# Side chains at the interface of a minibinder and a DUF3024 protein

We began with a 68-residue minibinder that lay with its third helix against the target, a DUF3024 domain-containing protein from Paenibacillaceae. Every structure and binding outcome here was computed; none was measured in a laboratory.

The binder started as: MTEEEDEIAFRIASYLLDKAKNEPLSEKEKEEIRKIIKVLRVLARKSGIYYYAYVVEDLANAIEKELN

And the target was: MDPFTIRRLGKLLDGYIDLKVPREVRASVRLKYAWDGDRLTLSEERPDYGSRQWTRTAIAQFRLERGIWSVYALDDDGEWSLVPSITPCPDFERQLERVELDREGVFWTSPALIN

Modelled complex:
């Protein structure tokens, strides 16, 4: 991934994370992203209150192939699966909005939000 | 639910966890805290802000673990 794209998407993600994670809870949860080639993984980190260690859980993975962003979520087996309701498209910001919307309930799985 | 209501629930849950870890509690006090936890879980489920709800639920679980 070229440095300009990394910097541009990094600013977009920093803004998204800043809005998604209220300042008051950041001692208790972190939302982070990492590049691996043309793959961008969004992960959540939580403290283990017993061990003072942070555990990381992957939430979503964005994969760029031939100018098209596909969006993956973890299935019950811990494998990345393409999300059916999110059609691959060249617009990363649109794909991030679809992850936020989470039509299928596969990214934001807190028991407090599942009815 | 407003962001202010979510923040209040978070602050109460945070306080109760600290209390449960650092103070001796009578059985009556523990039962009172369990009742408050039930209210906090209801509030978390009504939250419009994902990470407030999530953290409040996690704190409620942590408090219950300390009380057992």
């Amino acid at each position: 991934m070229d440095p300009f794209t990394i910097r541009r998407l990094g600013k977009l993600l920093d803004g998204y994370i800043d809005l998604k994670v209220p300042r008051e809870v950041r001692a208790s949860v972190r939302l982070k992203y990492a590049w691996d080639g043309d793959r961008l993984t969004l992960s959540e980190e939580r403290p283990d209150y017993g061990s003072r260690q942070w555990t990381r859980t992957a939430i979503a993975q964005f994969r760029l192939e031939r100018g098209i962003w596909s969006v993956y979520a973890l299935d019950d087996d811990g494998e990345w699966s393409l999300v059916p309701s999110i059609t691959p498209c060249p617009d990363f910001e649109r794909q991030l909005e679809r992850v936020e919307l989470d039509r299928e309930g596969v990214f934001w799985t807190s028991p407090a939000l599942i009815n | 639910m407003t962001e202010e209501e979510d923040e209040i629930a978070f602050r109460i849950a945070s306080y109760l966890l600290d209390k449960a870890k650092n103070e001796p509690l009578s059985e009556k006090e523990k039962e009172e805290i369990r009742k408050i936890i039930k209210v906090l879980r209801v509030l978390a489920r009504k939250s419009g802000i994902y990470y407030y709800a999530y953290v409040v639920e996690d704190l409620a679980n942590a408090i219950e673990k300390e009380l057992n």

Along helix 3, the binder's Y50, Y51, Y52, Y54 and V55 met a mixed hydrophobic and polar surface, with helices 1 and 2 touching at the margins. Each mutant was made from, and compared with, the best design so far, which I'll call the incumbent.

## Two charged side chains on helices 2 and 3

Applied to the starting design, R to W at position 45 was predicted to disfavor binding. This helix 2 arginine had rested against the target's A112. With tryptophan, the binder could not be placed reliably, so I can only suggest that a rigid ring suited the spot less than a flexible, positive chain.

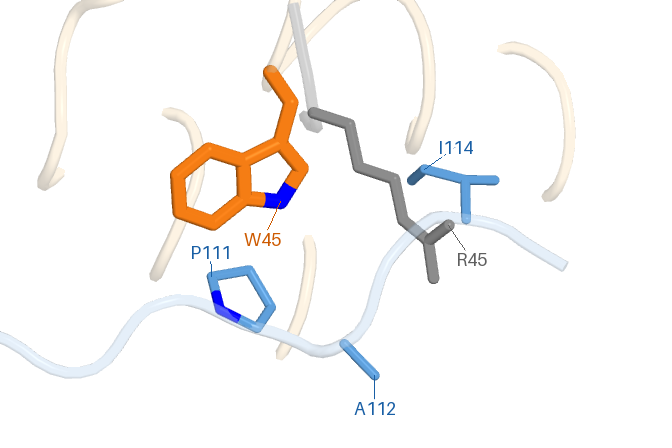
R to W at position 45 near target P111, A112 and I114, with the old side chain gray, the new one orange and target residues blue. Only one of the repeated predictions is pictured each time, with dashes for its possible hydrogen bonds; the description keeps to bonds found in a majority of the models.

For D to W at position 58, the computed verdict was unfavorable. The aspartate, on helix 3, had formed a salt bridge with the target's R46. The mutant's arrangement was uncertain, but tryptophan has no charge to offer an arginine, which may explain the loss.

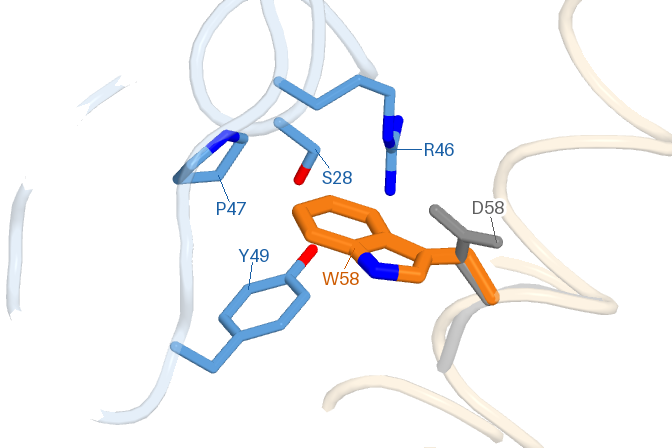
D to W at position 58, overlaid on the earlier pose, with target S28, R46, P47 and Y49.

## Aromatic packing and its surroundings

Benchmarked against the incumbent, F to I at position 10 ranked lower for predicted binding. The phenylalanine had reached from helix 1 to the target's E24 and V25. No dependable pose emerged for isoleucine; perhaps its shorter shape, branched close to the backbone, covered that patch poorly.

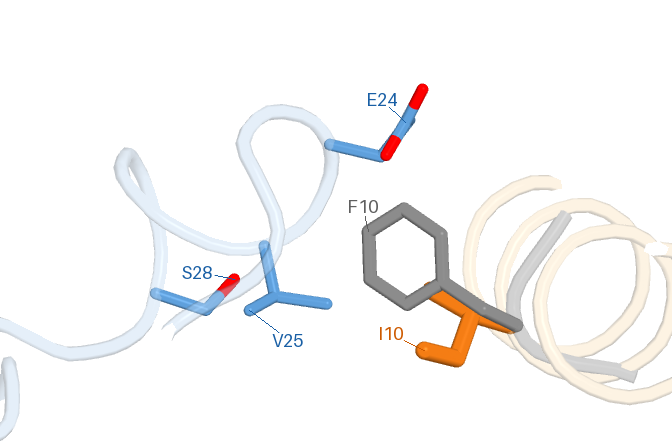
F to I at position 10, overlaid on the earlier pose, with target E24, V25 and S28.

With Y to A at position 51, the complex was expected to be less stable. This tyrosine had nestled among the target's K20, V21, V29, L31 and W108 and hydrogen-bonded to E44. The new geometry was unresolved, though a methyl group presumably could replace neither the ring's packing nor its hydroxyl.

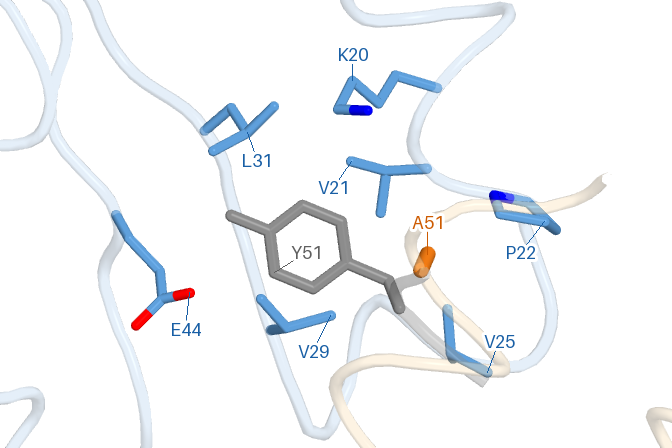
Y to A at position 51, among target K20, V21, V29, L31 and E44.

Back on helix 2, R to K at position 45 was modelled as binding-neutral. Where arginine had leaned on the target's A112, lysine just grazed A112 and N115. A long, positive side chain apparently sufficed, but without a gain the arginine stayed.

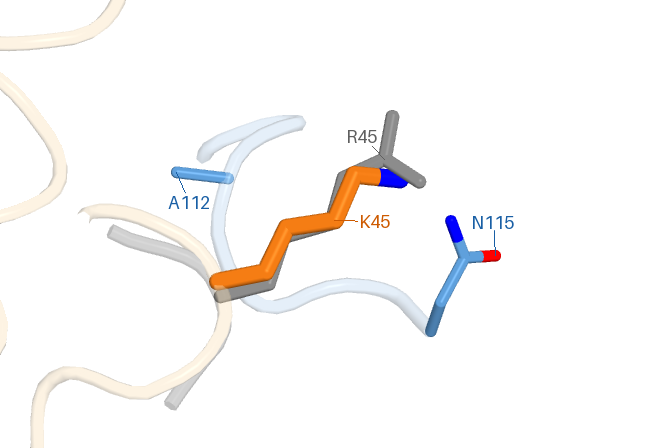
R to K at position 45, beside target A112 and N115.

The prediction for V to N at position 55 was unfavorable. On helix 3, the valine had fitted against the target's V25, S28 and V29. Asparagine left the binding mode in doubt, and my inference is that a polar amide made a poor partner for those target valines.

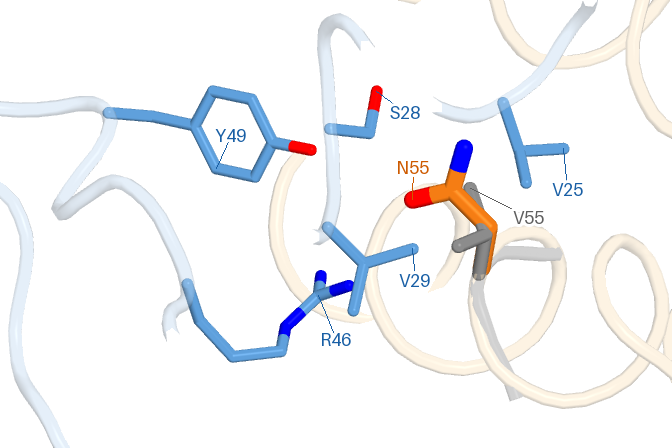
V to N at position 55, overlaid on the earlier pose, with target V25, S28 and V29.

## The target loop around W108

Against the incumbent, Y to R at position 50 came out lower for computed binding. The tyrosine had lain against the target's W108, S110 and L113, hydrogen-bonding to the backbone of T109 and S110. Arginine gave no trustworthy structure. It can donate hydrogen bonds, but probably could not reproduce the ring's fit.

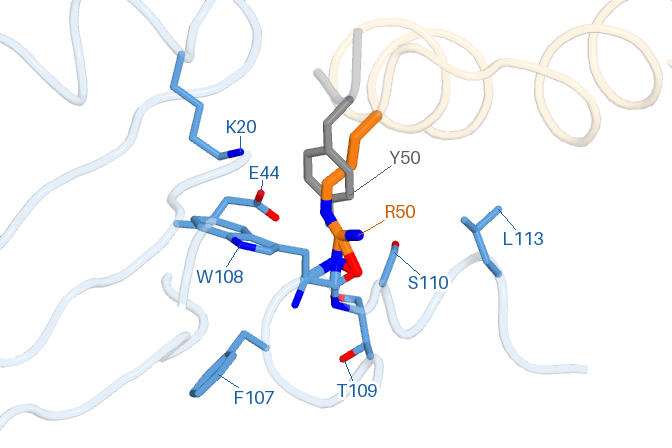
Y to R at position 50, with target W108, T109, S110 and L113.

Given Y to F at position 50, the complex was predicted to lose stability. Notice that this substitution removed only the hydroxyl. Although the mutant's placement was uncertain, that comparison suggested that the hydrogen bonds to the target's backbone mattered, and that a ring alone was insufficient.

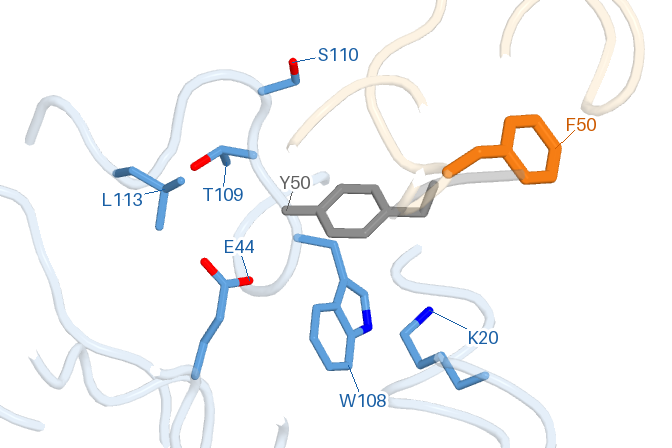
Y to F at position 50, with target W108, T109, S110 and L113.

## Helix 1 opposite the target's E24

Applied to the incumbent, E to K at position 7 strongly favored binding in the prediction. The glutamate had sat against the target's E24, negative beside negative. Lysine kept that packing and formed a salt bridge, plausibly turning repulsion into attraction. Farther away, the binder's L17 and L59 gained contact with the target's Y49. This mutant became the incumbent.

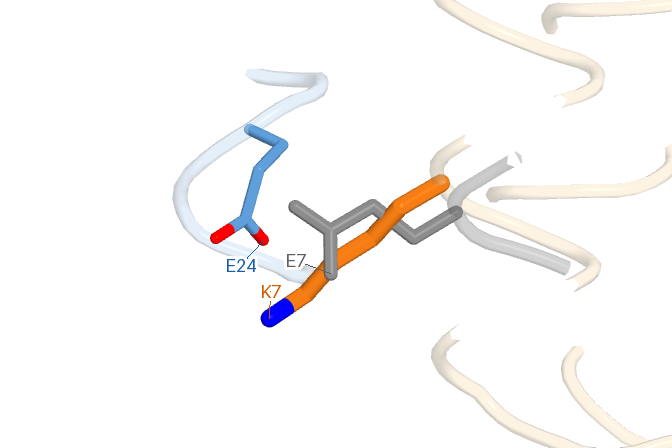
E to K at position 7, opposite target E24.

## The middle of helix 3

For E to L at position 57, the modelled effect on binding was unfavorable. Glutamate had touched the target's A112, and leucine reached both A112 and L113. You might expect that extra packing to help, so the contacts did not explain this result. The incumbent kept its glutamate.

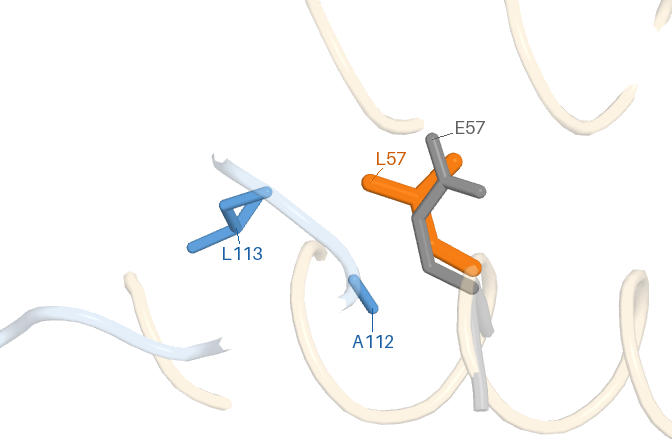
E to L at position 57, beside target A112 and L113.

Measured by predicted binding, Y to T at position 54 ranked above the incumbent. Tyrosine had pressed against the target's V29, E44, R46 and S110, with a hydrogen bond to E44. The smaller threonine hydrogen-bonded to R46 instead, and the binder's Y51 also settled against R46, perhaps because there was more room.

Around the target's E24, the binder's R11 gained a salt bridge, K7 lost its own, Y52 lost a hydrogen bond, and the like-charged E3 was no longer close. With so much shifting, no single contact could take the credit. T54 was carried forward with K7.

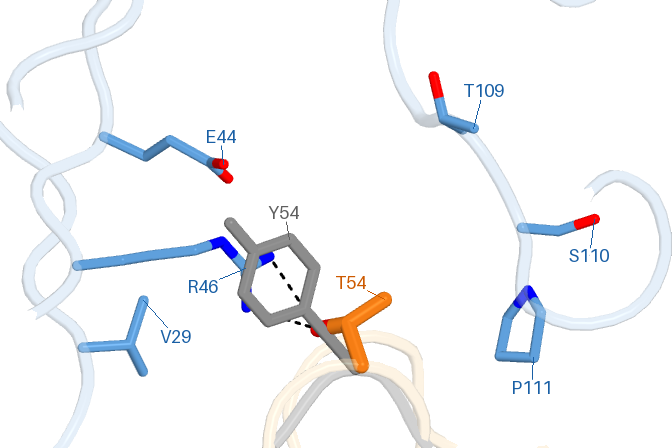
Y to T at position 54, with target V29, E44, R46 and S110.

## The target loop at Y49

With A to E at position 62, the complex was expected to be about as stable as before. Both side chains reached from helix 3 to the target's Y49. The binder's A53 picked up contact with target L113 while its L59 lost contact with Y49, possibly an even trade. Alanine was retained.

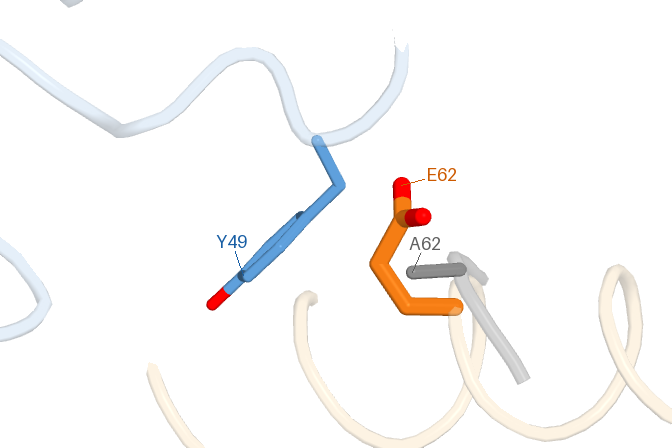
A to E at position 62, next to target Y49.

On helix 1, K to Y at position 21 was computed to be essentially binding-neutral. Lysine had hydrogen-bonded to the backbone of the target's Y49, and tyrosine did likewise. Either donor seemed to serve, and the incumbent stood.

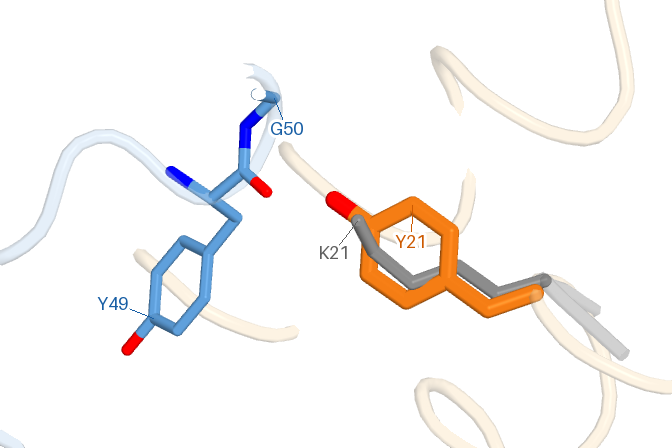
K to Y at position 21, near target Y49 and G50.

## The flanks at target A112 and V25

For E to L at position 57, now in the T54 background, the binding prediction was favorable. Here glutamate had no steady target contact, whereas leucine lay against A112 and L113. The binder's R45 gained a hydrogen bond to the A112 backbone. At the target's E24, binder K7 took the salt bridge back from R11, and E3 drew close again.

This same substitution had ranked lower earlier, and the two backgrounds differed only at position 54, about a helical turn away. Leucine's value therefore appeared to depend on that neighbor. L57 joined the incumbent.

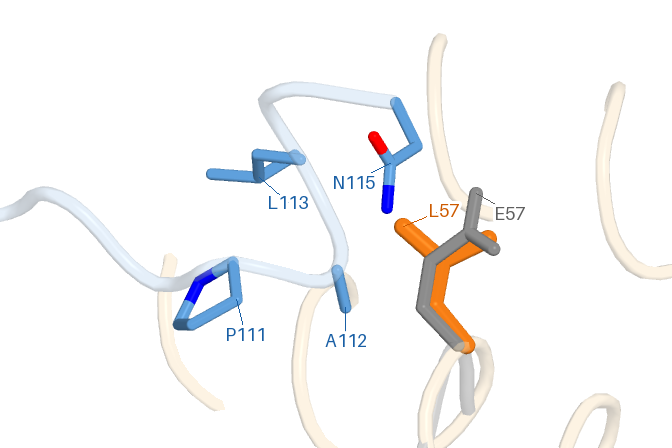
E to L at position 57, with target P111, A112, L113 and N115.

Benchmarked against that incumbent, F to L at position 10 ranked about equally for predicted binding. Leucine preserved the packing against the target's E24 and V25. It branches farther from the backbone than isoleucine, which might explain why it was tolerated, although the two were tried in different backgrounds. Phenylalanine remained.

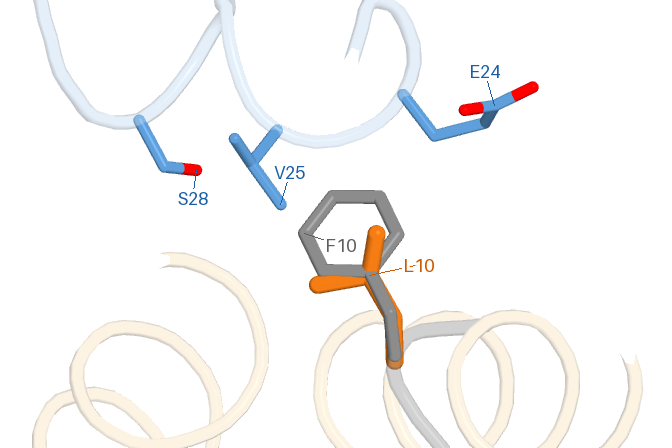
F to L at position 10, beside target E24, V25 and S28.

## The start of helix 3

Once the binder acquired Y to E at position 50, the modelled complex was far less stable. Tyrosine had still been packing against the target's W108 and L113 and bonding to the backbone of T109 and S110. Glutamate yielded no reliable pose. It lacks both the ring and the donor hydroxyl, and the substitutions tried here together suggested that both were needed.

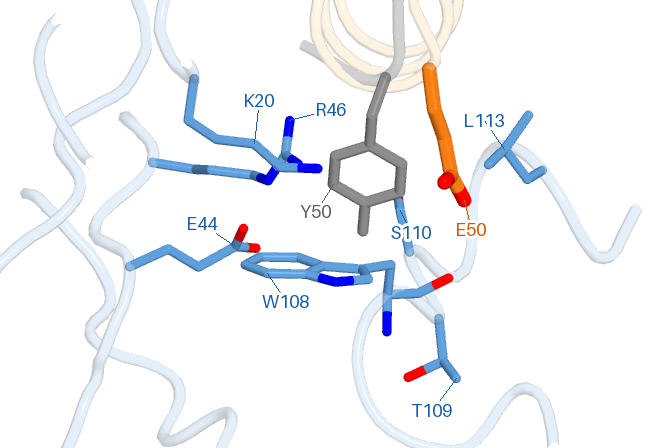
Y to E at position 50, overlaid on the earlier pose, with target W108, T109, S110 and L113.

Applied to the incumbent, Y to Q at position 51 was predicted to disfavor binding severely. Glutamine kept the hydrogen bond to the target's E44 and still touched K20 and V29, but gave up V21, R46 and W108. The binder's I49 also came away from target P22. As with alanine, the likely cost was the ring's broad packing, so tyrosine stayed.

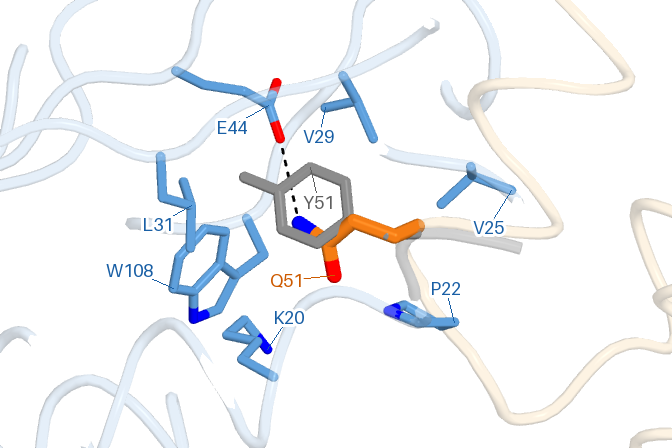
Y to Q at position 51, among target K20, P22, V29, E44 and W108.

## The interface as a whole

The best design combined E to K at position 7, Y to T at position 54 and E to L at position 57, and it ranked far above the start for predicted binding.

Its sequence was: MTEEEDKIAFRIASYLLDKAKNEPLSEKEKEEIRKIIKVLRVLARKSGIYYYATVVLDLANAIEKELN

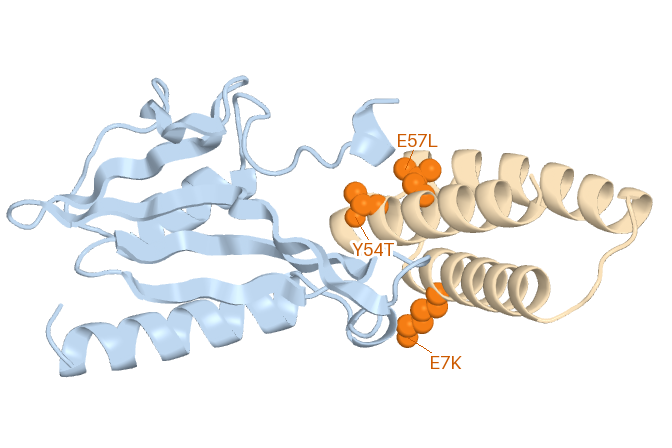
The whole final complex, with the target pale blue, the binder pale orange and side chains that differ from the start as orange spheres.

So what did this target want? The predictions favored tyrosines at binder positions 50 and 51, the first apparently for its ring and its bonds to the target's backbone, the second for broad packing. They preferred a hydrophobic valine at 55, an aspartate at 58 facing target R46, and a positive charge at 7 facing target E24. A small, polar threonine was favored at 54, and leucine at 57 only alongside it.

There was some latitude: phenylalanine or leucine at 10, arginine or lysine at 45, lysine or tyrosine at 21, and alanine or glutamate at 62. The predictions argued against an acid at 7, isoleucine at 10, tryptophan at 45 or 58, asparagine at 55, and every replacement tried for the tyrosines at 50 and 51.